Biochemist: How does a binder cover a helical surface where oily side chains lie among charged ones, without stranding those charges? The target is a Bacillota protein containing a transposase IS116/IS110/IS902 C-terminal domain, and we start from a 76-residue minibinder.

Target: MADSVNLAMAFSIRVIRTVQEQLKALRKGIEDYLATIPQTLDSIPGIGPIFASGIVAELDVRQFKSHKEAAKYAGLAWTVHQSGKFTANRTRLILSGNRYLKYYMIEAANSVRVHDPVFAEYYAKKKAEPKEFAEGRVLALTARKLMRLVFYLLKTNRLYVPEGGIRQHA

Starting binder: QRRDSRDPRRALRLLVRAEVAARRASSSSSSSSSFFASFLSFLLHPAADLLSGKSKDFDKLERLFDFFFRFFFRRR

The predicted pose of the binder on its target:
């Protein structure tokens, strides 16, 4: 029994290291593919190559007239709950849209709010509003705001200039 | 040769979907290492084939990775 457990644990450690090596190679390959595509999303503080790659791959901005349509495509839009009192307390993200893009945008927003002063301020402002906004909802609102920036950068291929620097000079 | 098989965006899409699925699977609580290893091997082999150019069947890979995404993820 003890020898079988020790052998199983040694095998499991080797499998885990093999998986880690494969993941490392996969991430390198993703970065190599991204390098062949014109984009500037990774100039946004808090967006790394994996999520920049995911957003670039899932969002073709040429298919949308506005960042609002792109946000809806990402599932970053809300059901209408202005009728019925109990449903109004449970406003929810729509269930339709690209679930992968939704995930990338929300995870990116969670990182960007930590690393960018404009998004940090927006997140804090929304979190301080009345408690009808649960924290998950605040992050989704932050992701919707981030989609506006993402859409602009993908349309223009310009580098992101953090608003902190611009605000200091303007 | 498929017209879109060399499109960097399509390959990138599938590779990122695979990476995220694998990351989520490896972070999930599991009492079985062999179940974990089987799922990761089943996911990572097609991704490695895509990286090396051995697989050109993007439709099959897309269905495979969508299955893993639905299995391992909750909406946020």
């Amino acid at each position: 029994m003890a020898d079988s457990v020790n052998l199983a644990m040694a095998f499991s450690i080797r499998v885990i290291r093999t998986v880690q090596e494969q993941l490392k190679a996969l991430r390198k390959g993703i970065e190599d593919y991204l390098a062949t595509i014109p984009q500037t999303l990774d100039s946004i503080p808090g967006i790394g190559p994996i999520f920049a790659s995911g957003i670039v791959a899932e969002l073709d901005v040429r298919q949308f007239k506005s960042h609002k349509e792109a946000a809806k495509y990402a599932g970053l839009a809300w059901t209408v709950h202005q009728s019925g009192k109990f449903t109004a307390n449970r406003t929810r993200l729509i269930l339709s849209g690209n679930r992968y893009l939704k995930y990338y945008m929300i995870e990116a927003a969670n990182s960007v709010r930590v690393h960018d002063p404009v998004f940090a301020e927006y997140y804090a402002k929304k979190k301080a509003e009345p408690k009808e906004f649960a924290e998950g909802r605040v992050l989704a609102l932050t992701a919707r705001k981030l989609m506006r920036l993402v859409f602009y950068l993908l349309k223009t291929n310009r580098l992101y200039v953090p608003e902190g620097g611009i605000r200091q000079h303007a | 040769q498929r017209r879109d098989s060399r499109d960097p965006r399509r390959a990138l899409r599938l590779l990122v979907r695979a990476e995220v699925a694998a990351r989520r699977a490896s972070s999930s609580s599991s009492s079985s290492s062999s179940f974990f290893a089987s799922f990761l091997s089943f996911l990572l082999h097609p991704a490695a084939d895509l990286l090396s150019g051995k697989s050109k069947d993007f439709d099959k890979l897309e269905r495979l990775f969508d299955f893993f995404f639905r299995f391992f993820f909750r909406r946020r």

Structural biologist: Every structure and binding effect here is computed, not measured. Each step builds on the best design so far.

Biochemist: Is R13H/L44A harmful or helpful to the complex?

Structural biologist: Very harmful, by prediction. Originally, R13 in binder helix 1 rests against target A57 and E58, and L44 in helix 2 against target V19 and Q22. The variant cannot be placed reliably, so neither mutation can be singled out.

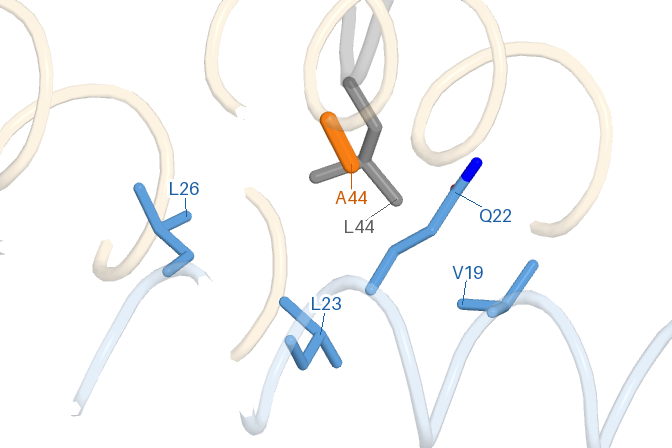
L44A beside target V19, Q22, L23 and L26, with the old side chain gray, the new one orange and target residues blue. Throughout, dashed lines are the polar contacts of just the one model drawn; the text goes by what most predictions agree on, which may be fewer bonds.

Biochemist: A22E/L51H would impair recognition of the target. True?

Structural biologist: Not true; predicted recognition stays steady. In helix 1, E22 reaches target V19 and L23, where alanine only grazes L23. In helix 2, H51 trades target L26 and G29 for Y33. Binder L40 and L44 lose target V19, so gains and losses may cancel. We keep the starting design.

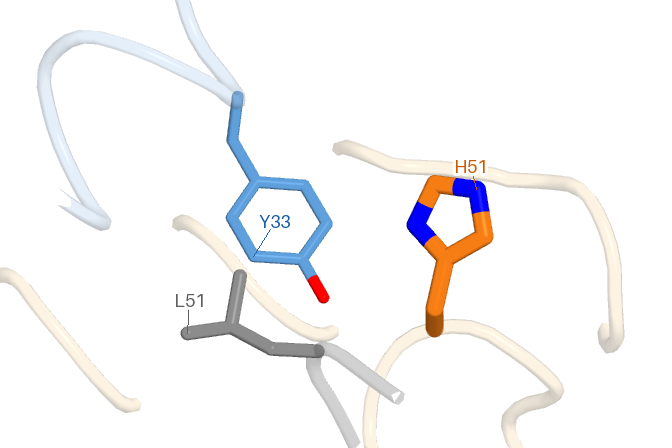
L51H near target Y33, with the old binder laid onto the new pose.

Biochemist: Could R9Y cost the binder some grip?

Structural biologist: No, the modelled grip tightens, and we keep it. This helix 1 arginine touches target I37 and hydrogen-bonds to the V56 backbone. Tyrosine packs against both, suggesting that this nonpolar patch prefers a ring to a charge.

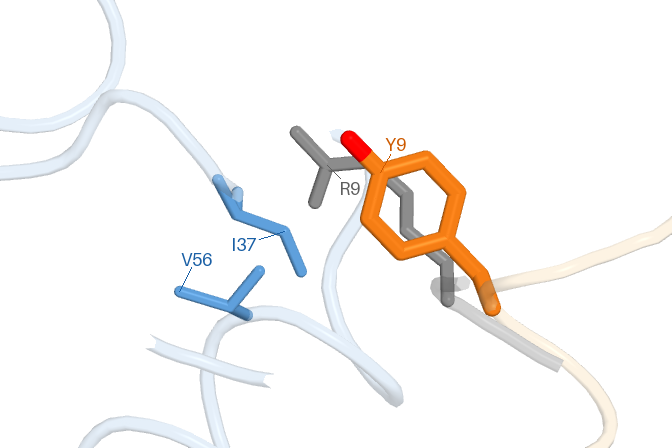
R9Y beside target I37 and V56.

Biochemist: Is R23W/S33I/F69Y a gain, a loss or neutral for binding?

Structural biologist: A predicted loss. W23 removes a positive charge near target R27 but hardly touches it. I33 settles against target I16, while Y69 in helix 3 keeps target R99 and Y100 but loses Y103. Binder R13 also loses a salt bridge to target E58. The blame cannot be apportioned.

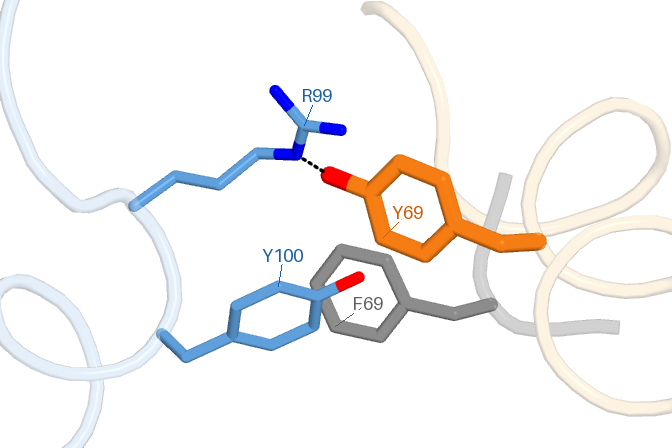
F69Y near target R99 and Y100, with the old binder laid onto the new pose.

Biochemist: Does A11I/R23E harm or help?

Structural biologist: It is predicted to help, and both helix 1 mutations carry forward. I11 packs against target Y33, which alanine only brushes. E23 turns a like-charge encounter with target R27 into a salt bridge. Both make chemical sense, though neither is isolated.

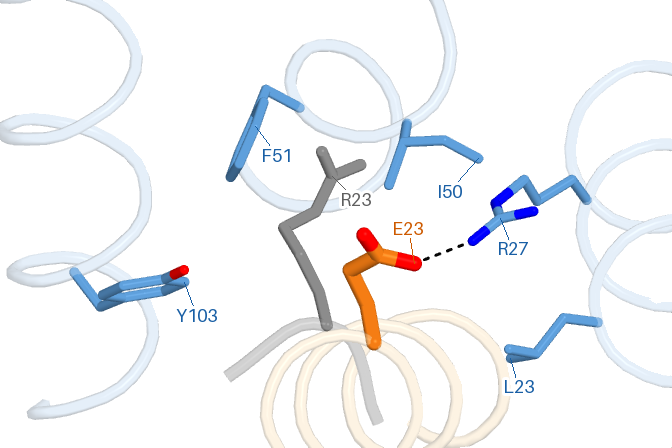
R23E with target R27 and nearby L23, I50, F51 and Y103.

Biochemist: R17Q would impair recognition. True?

Structural biologist: True, in the prediction. This helix 1 position stays against target Y100, but its salt bridge with target E58 becomes a hydrogen bond. Glutamine probably offers too little in return for the lost charge pairing.

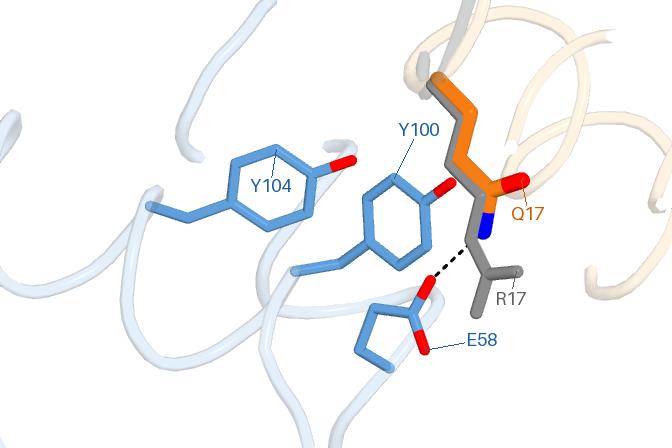
R17Q beside target E58, Y100 and Y104.

Biochemist: Could L40A/R70K loosen the grip?

Structural biologist: No, the computed grip stays as before, and neither is kept. Alanine at binder position 40 still reaches target V19, so leucine's length seems dispensable. Binder R70 sits near the similarly charged target R99, whereas lysine makes no lasting contact.

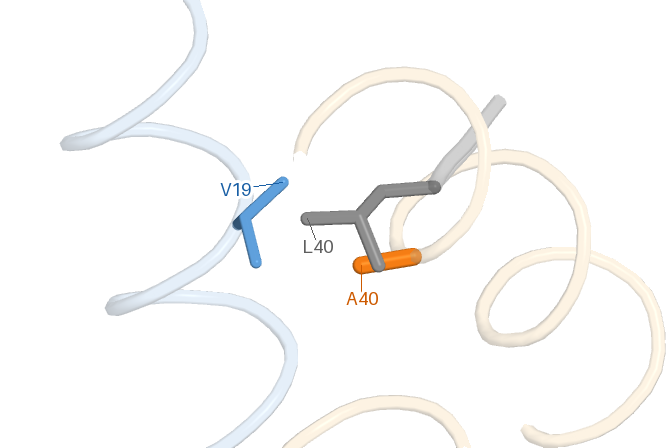
L40A beside target V19.

Biochemist: How would you label L12V/A37Q/L44F: gain, loss or neutral?

Structural biologist: A large predicted loss. Shortening binder L12 keeps target Y33 but gives up S53 and A57. In helix 2, Q37 leaves target V15 and just skims I16, while F44 shifts from target V19 and Q22 to L23 and L26. Any of these size changes could spoil the fit.

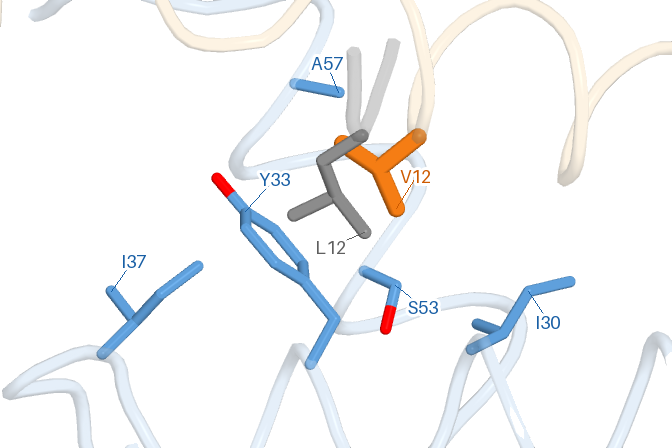
L12V among target I30, Y33, I37, S53 and A57.

Biochemist: Is R17L harmful or helpful?

Structural biologist: Neither; it is predicted to be roughly neutral, so arginine stays. Leucine loses the bridge to target E58 but keeps Y100, which binder R13 now also touches. The bridge is apparently replaceable, perhaps because leucine compensates with nonpolar packing better than glutamine does.

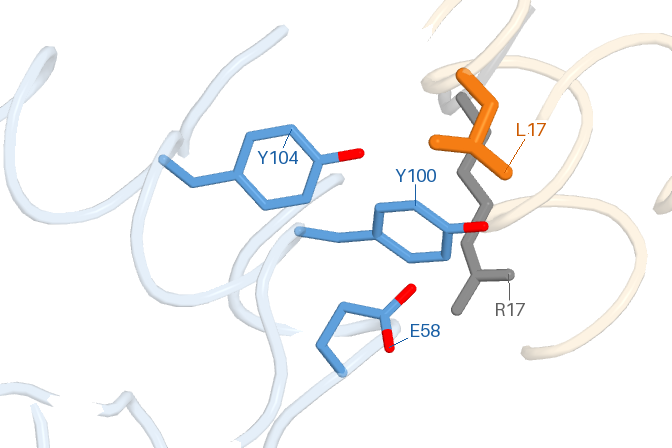
R17L beside target E58, Y100 and Y104.

Biochemist: R17P would impair recognition. Is that so?

Structural biologist: Yes, modelled recognition suffers. Proline likewise keeps target Y100 and loses E58, but binder L12 also loses target A57, and binder V20 loses target Y104. Lacking a backbone amide hydrogen, proline may distort helix 1.

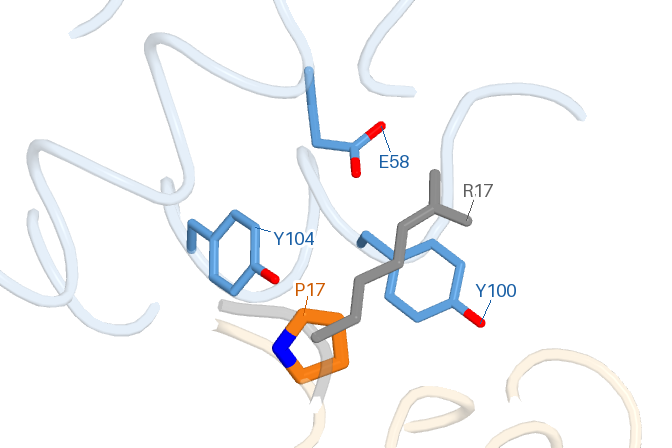
R17P beside target E58, Y100 and Y104.

Biochemist: Could P8R/V16T/S41L cost some grip?

Structural biologist: No, the predicted grip tightens, making this the best design so far. R8 lies against target Y33 and I37, where proline only grazes Y33. T16 keeps target S53, G54 and Y104 but loses I30. In helix 2, L41 replaces an unengaged serine and reaches target V19. The added packing may explain the gain, but no single mutation can claim it.

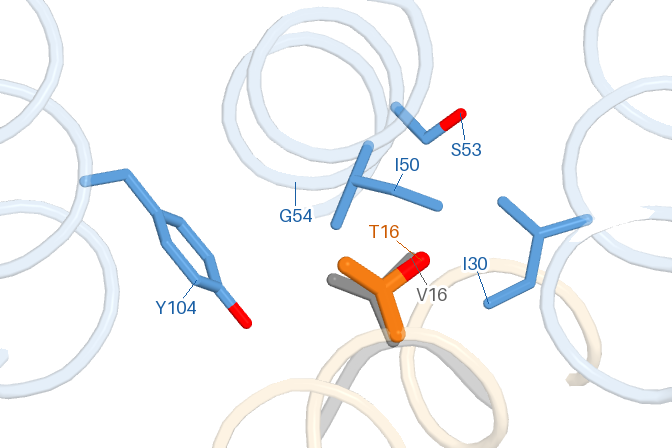
V16T among target I30, I50, S53, G54 and Y104.

Biochemist: Gain, loss or neutral for S5R/A22V?

Structural biologist: A computed loss. In helix 1, R5 replaces a serine with no regular partner and brings positive charge near target R62. V22 makes fuller contact with target L23 than alanine does. Repulsion, crowding or both could be responsible.

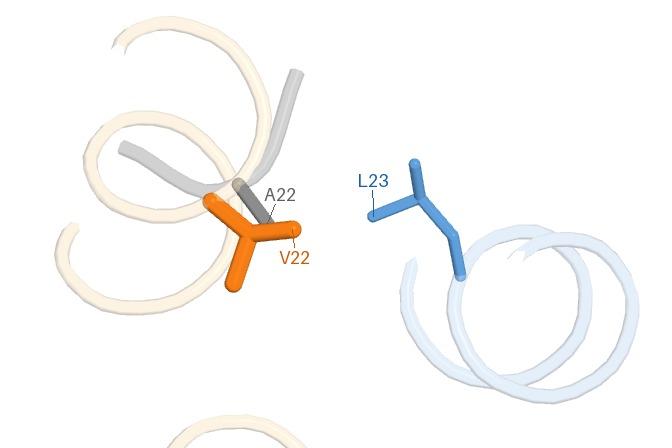
A22V beside target L23.

Biochemist: Does L51W harm or help the complex?

Structural biologist: It is expected to harm it badly. Leucine touches target G29 and Y33; tryptophan takes L26 instead. Farther along helix 2, binder S34 loses its hydrogen bond to target S12. Since histidine is tolerated alongside A22E, the larger ring may be displacing the helix.

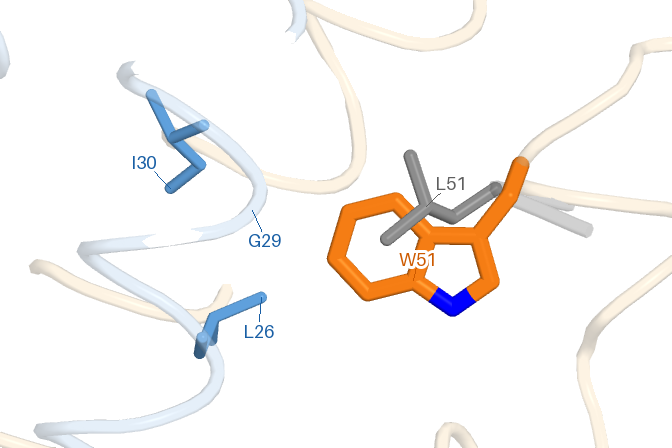
L51W near target L26, G29 and I30, with the old binder laid onto the new pose.

Biochemist: L41T/D66I/R70E would impair recognition. True?

Structural biologist: True, and severely, by prediction. T41 lets go of target V19, and I66 in helix 3 forfeits aspartate's hydrogen bond to target Y100. Binder S34 again loses target S12. E70 replaces repulsion with a salt bridge to target R99, which apparently cannot offset the losses.

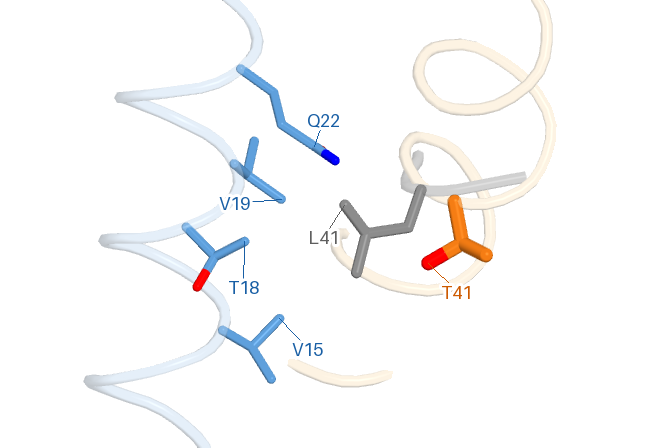
L41T near target V15, T18, V19 and Q22.

Biochemist: Could A21V/S32G weaken the grip?

Structural biologist: No, the modelled grip holds, and neither carries forward. Binder positions 21, in helix 1, and 32, in a loop, have no persistent target contact before or after, which may explain the indifference.

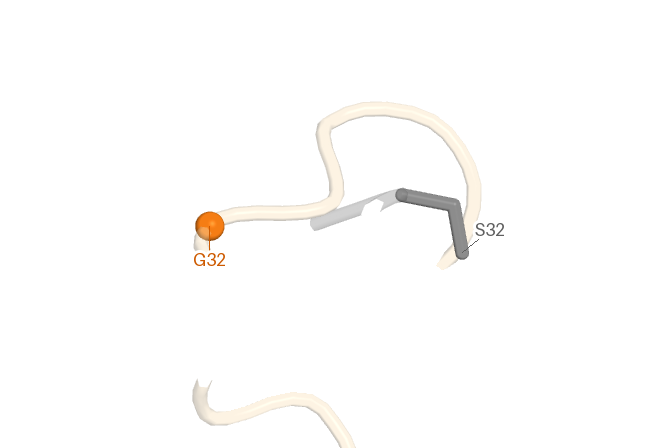
S32G, with the old binder laid onto the new pose and no target residue close enough to draw.

Biochemist: Which label fits S32G/L43A: gain, loss or neutral?

Structural biologist: A large predicted loss. Neither position engages the target steadily in either design, and although binder A37 loses target I16, the contacts hardly explain it. Binder L43 may support the binder's own fold.

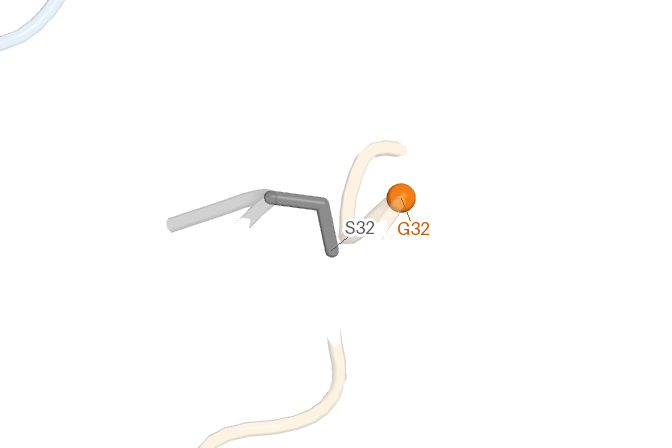
S32G, with no target residue close enough to draw.

Biochemist: Is S32G alone harmful or helpful?

Structural biologist: Neither, by prediction, so serine stays. Glycine merely brushes target I16, where serine has no stable contact. This points to L43A as the trouble in the previous step, at least alongside glycine.

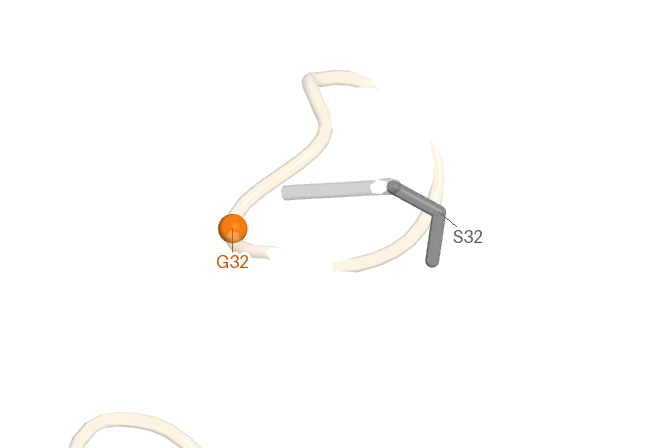
S32G alone, with the old binder laid onto the new pose and no target residue close enough to draw.

Biochemist: A22L would impair recognition. True?

Structural biologist: True; predicted recognition falls sharply. Leucine goes beyond alanine's light touch to pack against target V19 and L23, but binder S34 loses target S12, and binder A37 loses target V15. Glutamate is tolerated here alongside L51H, so size alone is an incomplete explanation. A branched, oily side chain may push helix 2 aside.

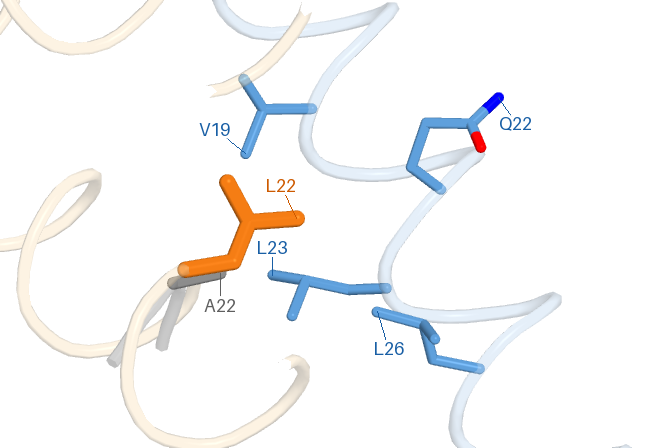
A22L among target V19, Q22, L23 and L26.

Biochemist: Which design comes out best overall?

Structural biologist: The one carrying P8R/R9Y/A11I/V16T/R23E/S41L. It is predicted to bind far better than the start, with a confidently modelled interface.

Final binder: QRRDSRDRYRILRLLTRAEVAAERASSSSSSSSSFFASFLLFLLHPAADLLSGKSKDFDKLERLFDFFFRFFFRRR

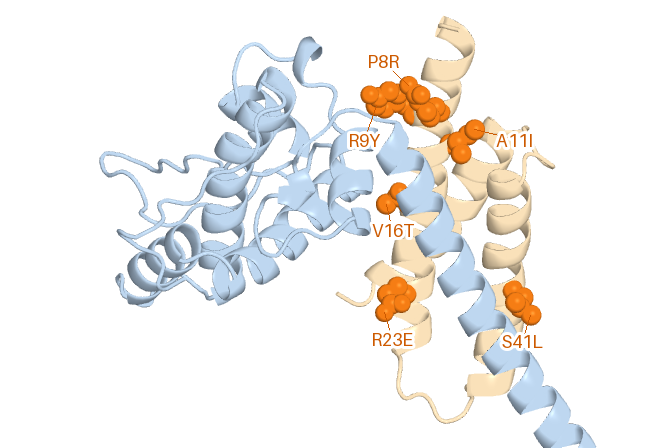
The whole final complex, with the target pale blue, the binder pale orange and side chains that differ from the start as orange spheres.

Biochemist: So what does this target want from a binder?

Structural biologist: The predictions favor broad packing from helix 1: R8, aromatic Y9 and aliphatic I11, L12 and L15 cover the target surface around I30, Y33, I37, V56 and A57, while the compact binder residues T16 and V20 meet target Y104. Acidic binder E19 and E23 pair with target R27. Binder R17 pairs with target E58, though leucine serves about as well.

On helix 2, they favor small A37 against target V15 and I16, leucines 41 and 44 against target V19, and moderately sized L51 by target G29. Binder S34 hydrogen-bonds to target S12, a contact missing in several large losses. On helix 3, D66 hydrogen-bonds to target Y100, and aromatic F69 and F73 meet target Y103.

In the binder, the predictions disfavor glutamine or proline at 17, leucine at 22, tryptophan at 51 and probably trimming L43. A new contact seems worth having only if the rest of the interface stays seated.